Researcher: The target is a Nudix hydrolase domain-containing protein from Colletotrichum.

Target sequence: MAPSALPEEPQMFITSCGTVTVDLNARRVLLVYNKRHRIHQLPKGRKNIGEDLLAAALRETREETGVVVTPIPLQIRTRATPADAPPGAPDITEETDSTEPVAVCHYPDPNSGAMKMVFYFVVEGRSGLAPNGWTGEDRSKFDIIWVDFAEAADKLAFKEDGMVVTKALEDLRVSGYDA

Starting minibinder: GPEEVLAELKRDIDAMKSPDDFERLYPKMSRALDYIEKNANPDQKKRFSDLNDRYVKTLGEHKEEEKRRAQ

Modeller: Every structure and binding outcome here is predicted, and nothing is measured.

Researcher: How does the binder variant F22I+E23Q+K63Y rank against the starting design?

Modeller: Far below it in predicted binding. Originally, binder Phe22 and Glu23 rest against target Phe158, while Glu23 hydrogen-bonds to the target backbone at Lys159, and binder Lys63 does so at Asp154 and Leu156. The variant has no reliable pose. Disturbing these contacts may explain that, but no single mutation can be blamed.

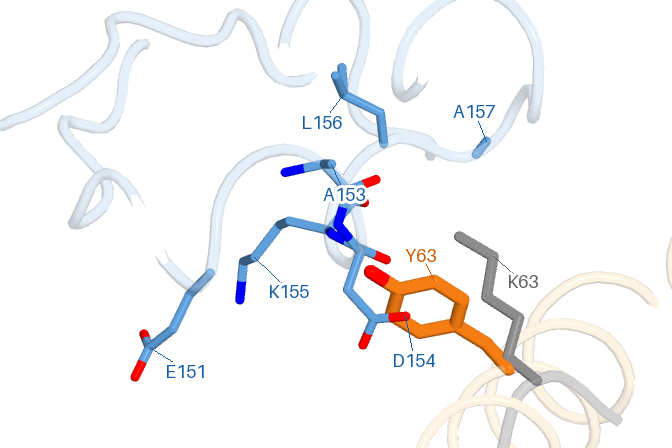
K63Y is overlaid on the earlier pose, old side chain gray and new orange, with target residues including Asp154 and Leu156 in blue. Here and below, any dashes link polar atoms that lie close in one sampled model; the discussion ignores those that don't recur across predictions.

Researcher: Does N52L weaken or strengthen the association?

Modeller: It is predicted to weaken it. Asn52, on binder helix 3, only grazes target Arg36, His37 and Arg38. The leucine variant cannot be placed with confidence, and such light contacts do little to explain why.

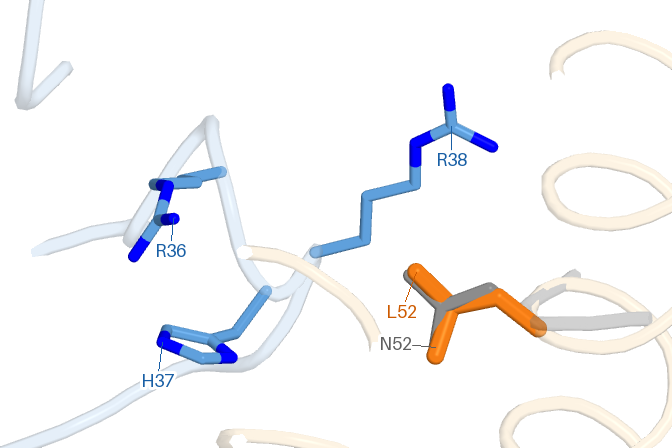
N52L is overlaid on the earlier pose beside target Arg36, His37 and Arg38.

Researcher: What is the consequence of E37M for binding?

Modeller: Greatly reduced binding is predicted. Glu37, on binder helix 2, forms a salt bridge with Arg36 in a target loop. Methionine has length but no charge, so losing that pairing is a plausible reason why no dependable pose emerges.

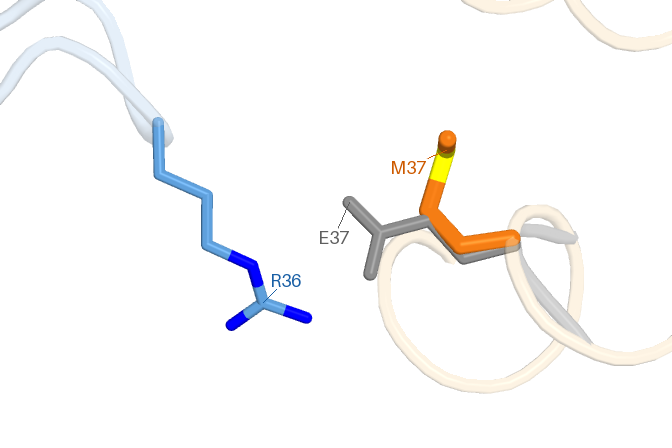
E37M is shown on the earlier pose with target Arg36.

Researcher: Where does Y26H+S30Q+R31I rank?

Modeller: Far below the start in modelled binding, so the start remains the baseline. Binder Tyr26 hydrogen-bonds to target His37 and lies against Ile39, Pro110 and Phe158. Binder Ser30 and Arg31 bond to target Asn111 and the Pro110 backbone, respectively. A smaller ring, a longer polar group and a nonpolar replacement could each disrupt this face of helix 2, but the variant's placement is uncertain.

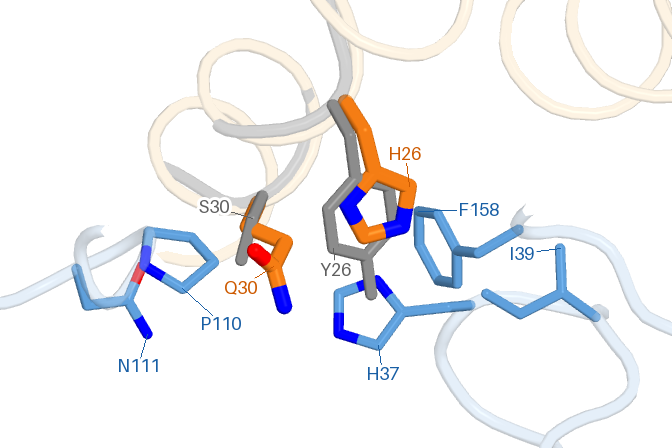
Y26H+S30Q is overlaid on the earlier pose with target His37, Ile39, Pro110, Asn111 and Phe158.

Researcher: Does Y26F loosen or tighten binding?

Modeller: It tightens predicted binding and becomes the baseline. Without its hydroxyl, the binder's ring loses the hydrogen bond to target His37 and the contact with Pro110, yet still sits against His37, Ile39 and Phe158. Binder Asp20 also gains a salt bridge to target Lys159. The largely nonpolar patch may suit a plain aromatic ring, though the new bridge could contribute too.

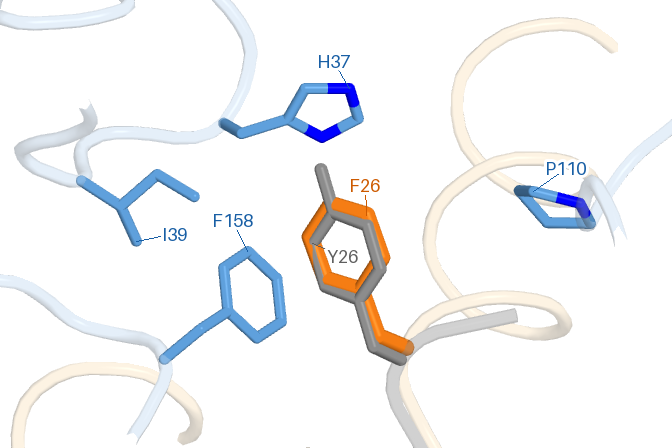
Y26F is shown with target His37, Ile39, Pro110 and Phe158.

Researcher: What does N52L do to binding on this baseline?

Modeller: It sharply reduces predicted binding, leaving no trustworthy pose. Binder Asn52 now hydrogen-bonds to the backbone of target Arg36. A leucine side chain cannot make that bond, which may contribute to the loss in this setting.

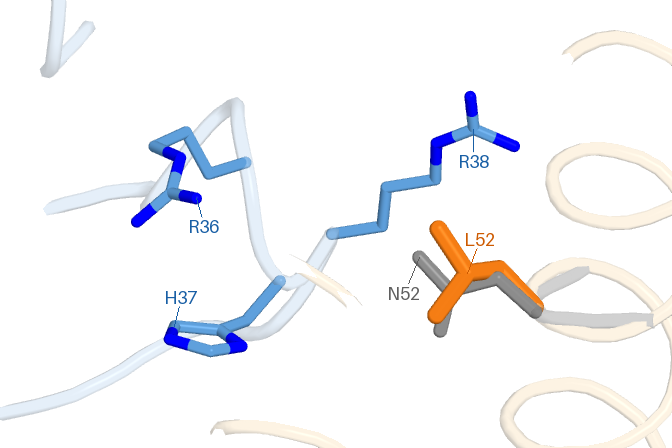
N52L is superimposed on the earlier pose near target Arg36, His37 and Arg38.

Researcher: How does E37D rank against the baseline?

Modeller: About level in predicted binding, so the binder keeps Glu37. Aspartate is one carbon shorter but still forms the salt bridge with target Arg36. Set beside the methionine result, this suggests that charge matters more than exact reach here.

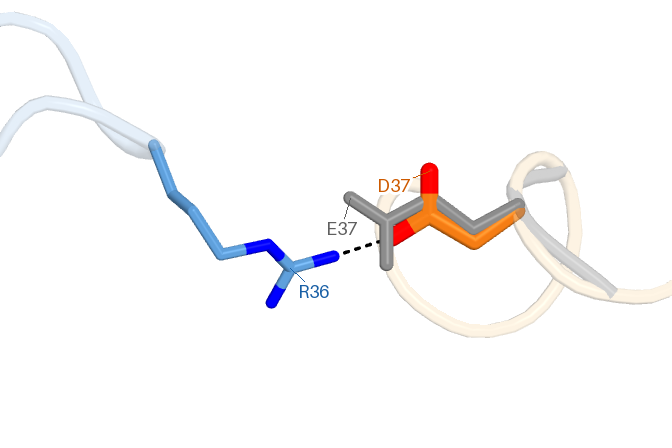
E37D is shown with target Arg36.

Researcher: Does L33Q+N52L+R54L weaken or strengthen the association?

Modeller: It is predicted to weaken it greatly. Binder Leu33 leans on target Arg36, whose backbone bonds to binder Asn52, while binder Arg54 has no lasting contact with the target. Two contacts with one arginine are thus at risk, but the pose is uncertain and the three effects cannot be separated.

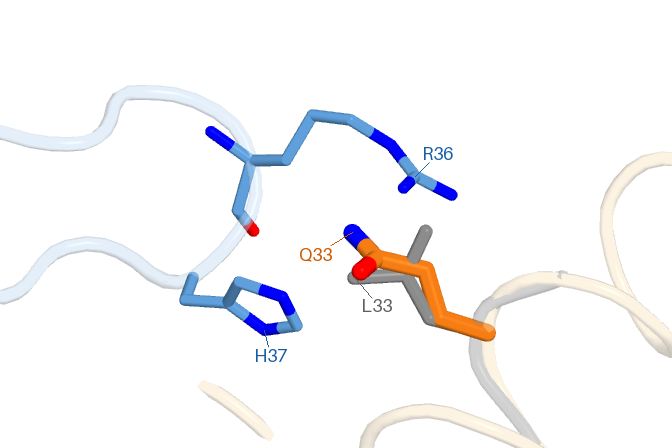
L33Q is overlaid on the earlier pose beside target Arg36 and His37.

Researcher: How would you summarise the effect of E23N+N52L+V56A?

Modeller: Much reduced binding, by prediction. The shorter binder Asn23 loses glutamate's packing against target Phe158 and its bond to the Lys159 backbone. Binder Ala56 only brushes target Arg38, where valine makes fuller contact, and binder Leu52 trades a backbone bond for packing on that arginine. Binder Ser30 gains a hydrogen bond to target His37, but binder Asp20 loses its salt bridge. Shortening two contacting side chains may contribute, though neither is isolated.

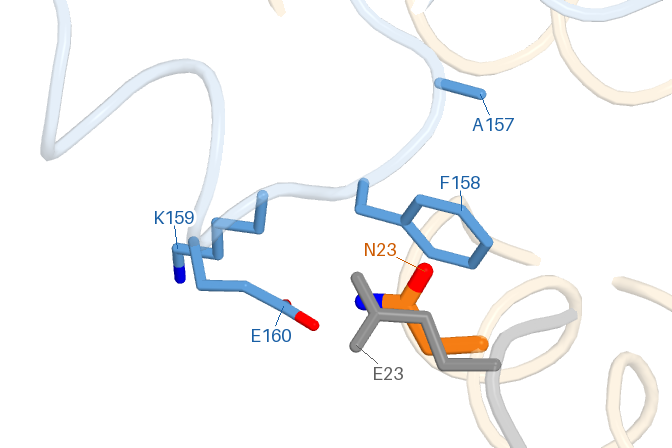
E23N is shown with target Ala157, Phe158, Lys159 and Glu160.

Researcher: Where does L33D stand relative to the baseline?

Modeller: Roughly level in computed binding, and it is not kept. Like leucine, binder Asp33 lies against target Arg36, and it adds a salt bridge. However, binder Glu37 loses its own bridge to that arginine, so one acid seems simply to replace another.

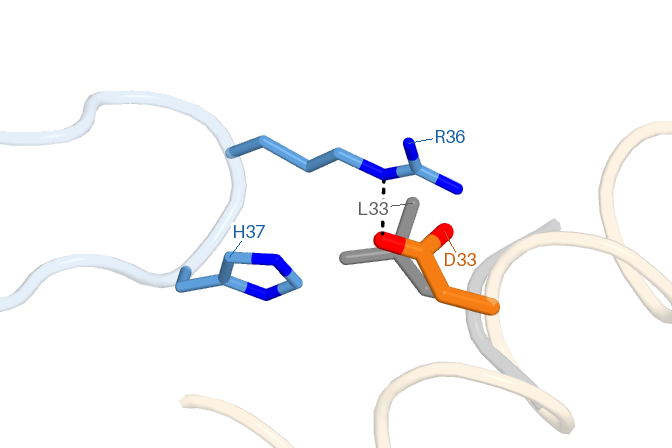
L33D is shown with target Arg36 and His37.

Researcher: Is the association weaker or stronger with L33F+N52D+K63P?

Modeller: Far weaker in the prediction, with no reliable placement. The mutations alter binder Leu33 and Asn52, both in contact with target Arg36, and remove the lysine that bonds to the target backbone at Asp154 and Leu156. Proline cannot supply those bonds and may distort helix 3, although its share of the loss is unknown.

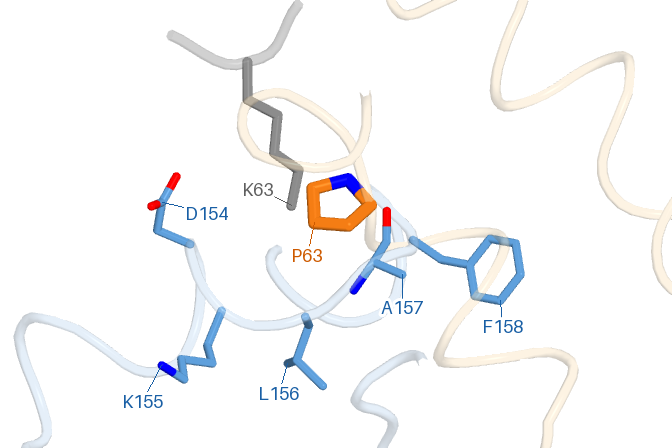
K63P is overlaid on the earlier pose with target Asp154 through Phe158.

Researcher: What is the binding consequence of D34W+S49D+N52E?

Modeller: Reduced binding is predicted, despite new contacts. Binder Asp49 and Glu52 both form salt bridges with target Arg38, and binder Trp34 and Ser30 hydrogen-bond to target Asn111. In exchange, target Arg36 loses its bridge to binder Asp34 and its backbone bond to binder Asn52. Since binder Asp53 already pairs with target Arg38, the extra acids may crowd like charges together while leaving Arg36 less well served.

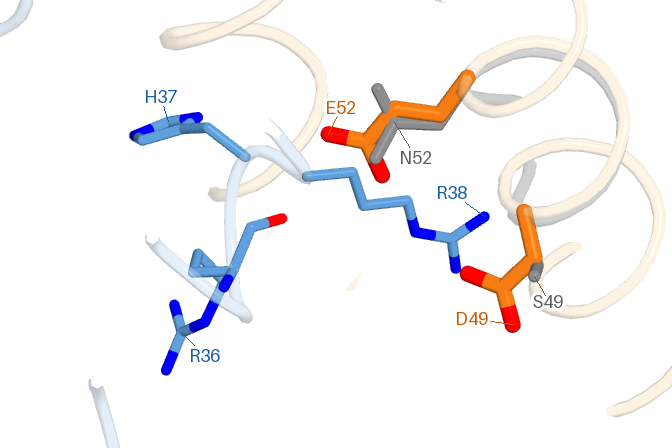
S49D+N52E is shown with target Arg36, His37 and Arg38.

Researcher: How does R24K+F48Y+N52L rank?

Modeller: Above the baseline in predicted binding, and all three mutations carry forward alongside Y26F. Binder Leu52 gives up asparagine's bond to the target Arg36 backbone and settles against target His37 and Arg38, whose ring and hydrocarbon stem can accommodate a nonpolar neighbour. Binder positions 24 and 48 make no persistent target contact before or after. Because N52L alone lowers predicted binding, one or both companions may help position the leucine, but the contacts do not show how.

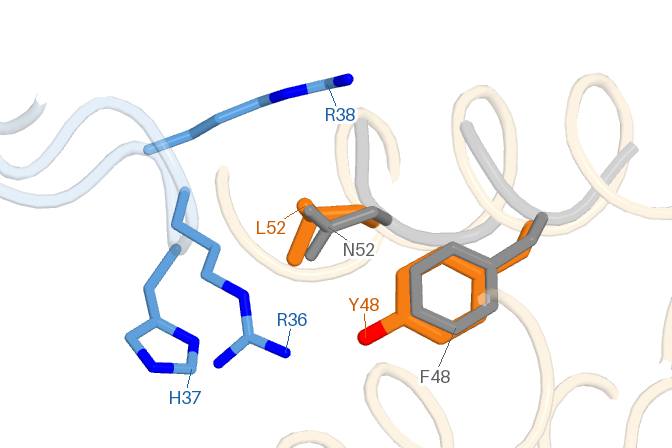
F48Y+N52L is shown with target Arg36, His37 and Arg38.

Researcher: Does F26Y weaken or strengthen the association now?

Modeller: It is predicted to do neither, so the binder keeps Phe26. Both rings rest against target His37, Ile39 and Phe158. Tyrosine does not recover its earlier hydrogen bond, though binder Asp34 gains one to target Asn111. The advantage of phenylalanine therefore appears to depend on the surrounding sequence.

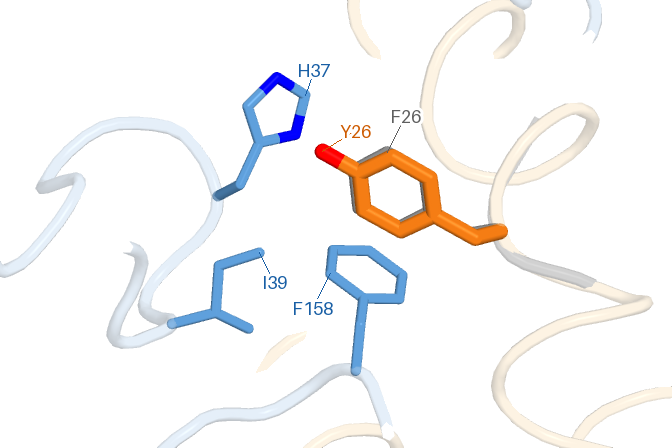
F26Y is shown with target His37, Ile39 and Phe158.

Researcher: What does K46E mean for binding?

Modeller: A large predicted reduction, with no dependable pose. Lys46, on binder helix 3, has no consistent contact with the target, so the contacts do not explain this. Reversing its charge might upset the binder's own fold or electrostatics, but that is conjecture.

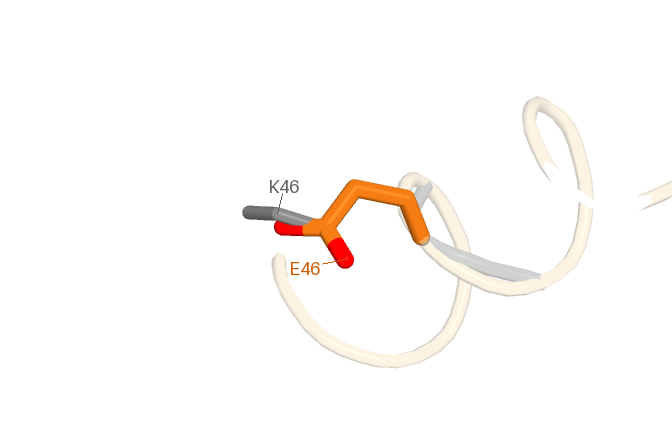
K46E is overlaid on the earlier pose, with no target residue close enough to draw.

Researcher: Where does D53E rank against the baseline?

Modeller: Far below it in predicted binding. Binder Asp53 forms a salt bridge with Arg38 on a target strand. Glutamate keeps the charge and adds a carbon, yet the variant cannot be placed reliably. This pairing seems to need a more exact geometry than the one at binder position 37.

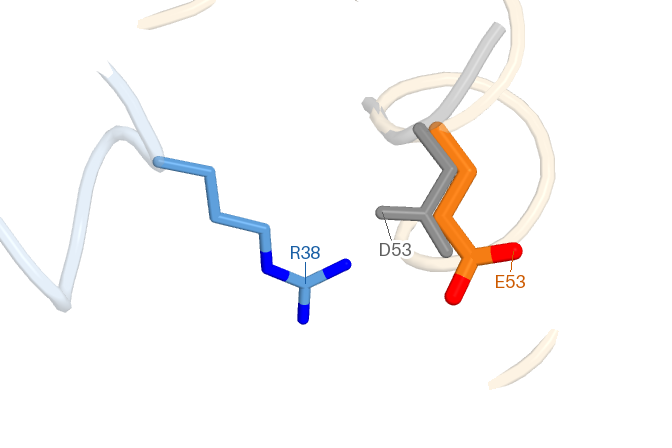
D53E is overlaid on the earlier pose with target Arg38.

Researcher: Which design is best overall?

Modeller: The one carrying R24K+Y26F+F48Y+N52L. Its predicted binding is far better than the start's, and its interface is modelled with confidence.

Final sequence: GPEEVLAELKRDIDAMKSPDDFEKLFPKMSRALDYIEKNANPDQKKRYSDLLDRYVKTLGEHKEEEKRRAQ

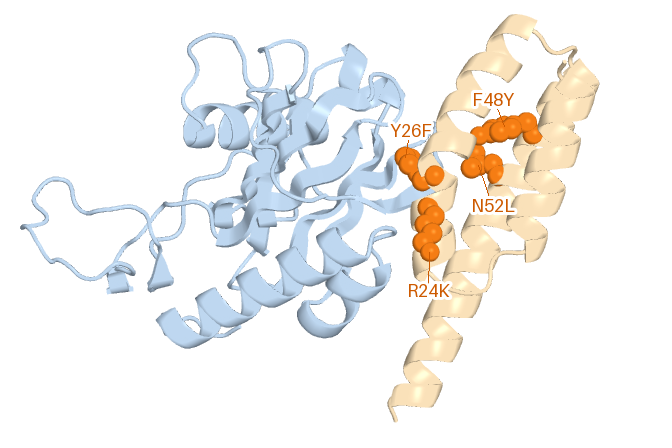
The final complex shows the target in pale blue and the binder in pale orange, with side chains that differ from the start as orange spheres.

Researcher: What does this target want from a binder?

Modeller: The predictions favor acidic partners for two target arginines, supported by nonpolar packing. Target Arg36 pairs with binder Asp34 and Glu37, with Leu33 alongside, and either acid serves at position 37. Target Arg38 takes a salt bridge from binder Asp53, hydrogen bonds from Ser49, and packing from Leu52 and Val56. That leucine is favored only in the variant that also brings Lys24 and Tyr48.

They also favor phenylalanine or tyrosine at binder position 26, against target His37, Ile39 and Phe158. Binder Phe22, Pro27 and Leu59 extend the nonpolar contact. The long polar side chains of binder Glu23, Arg31 and Lys63 reach the target backbone, and binder Lys67 pairs with target Asp154, though none of these supporting residues is tested alone.

On the binder, the predictions argue against removing the charge at position 37, lengthening Asp53 or reversing the charge of Lys46. More tentatively, since the evidence comes from combined mutations, they discourage shortening positions 23 and 56, putting proline in helix 3, and gathering extra acids around target Arg38 at the expense of Arg36.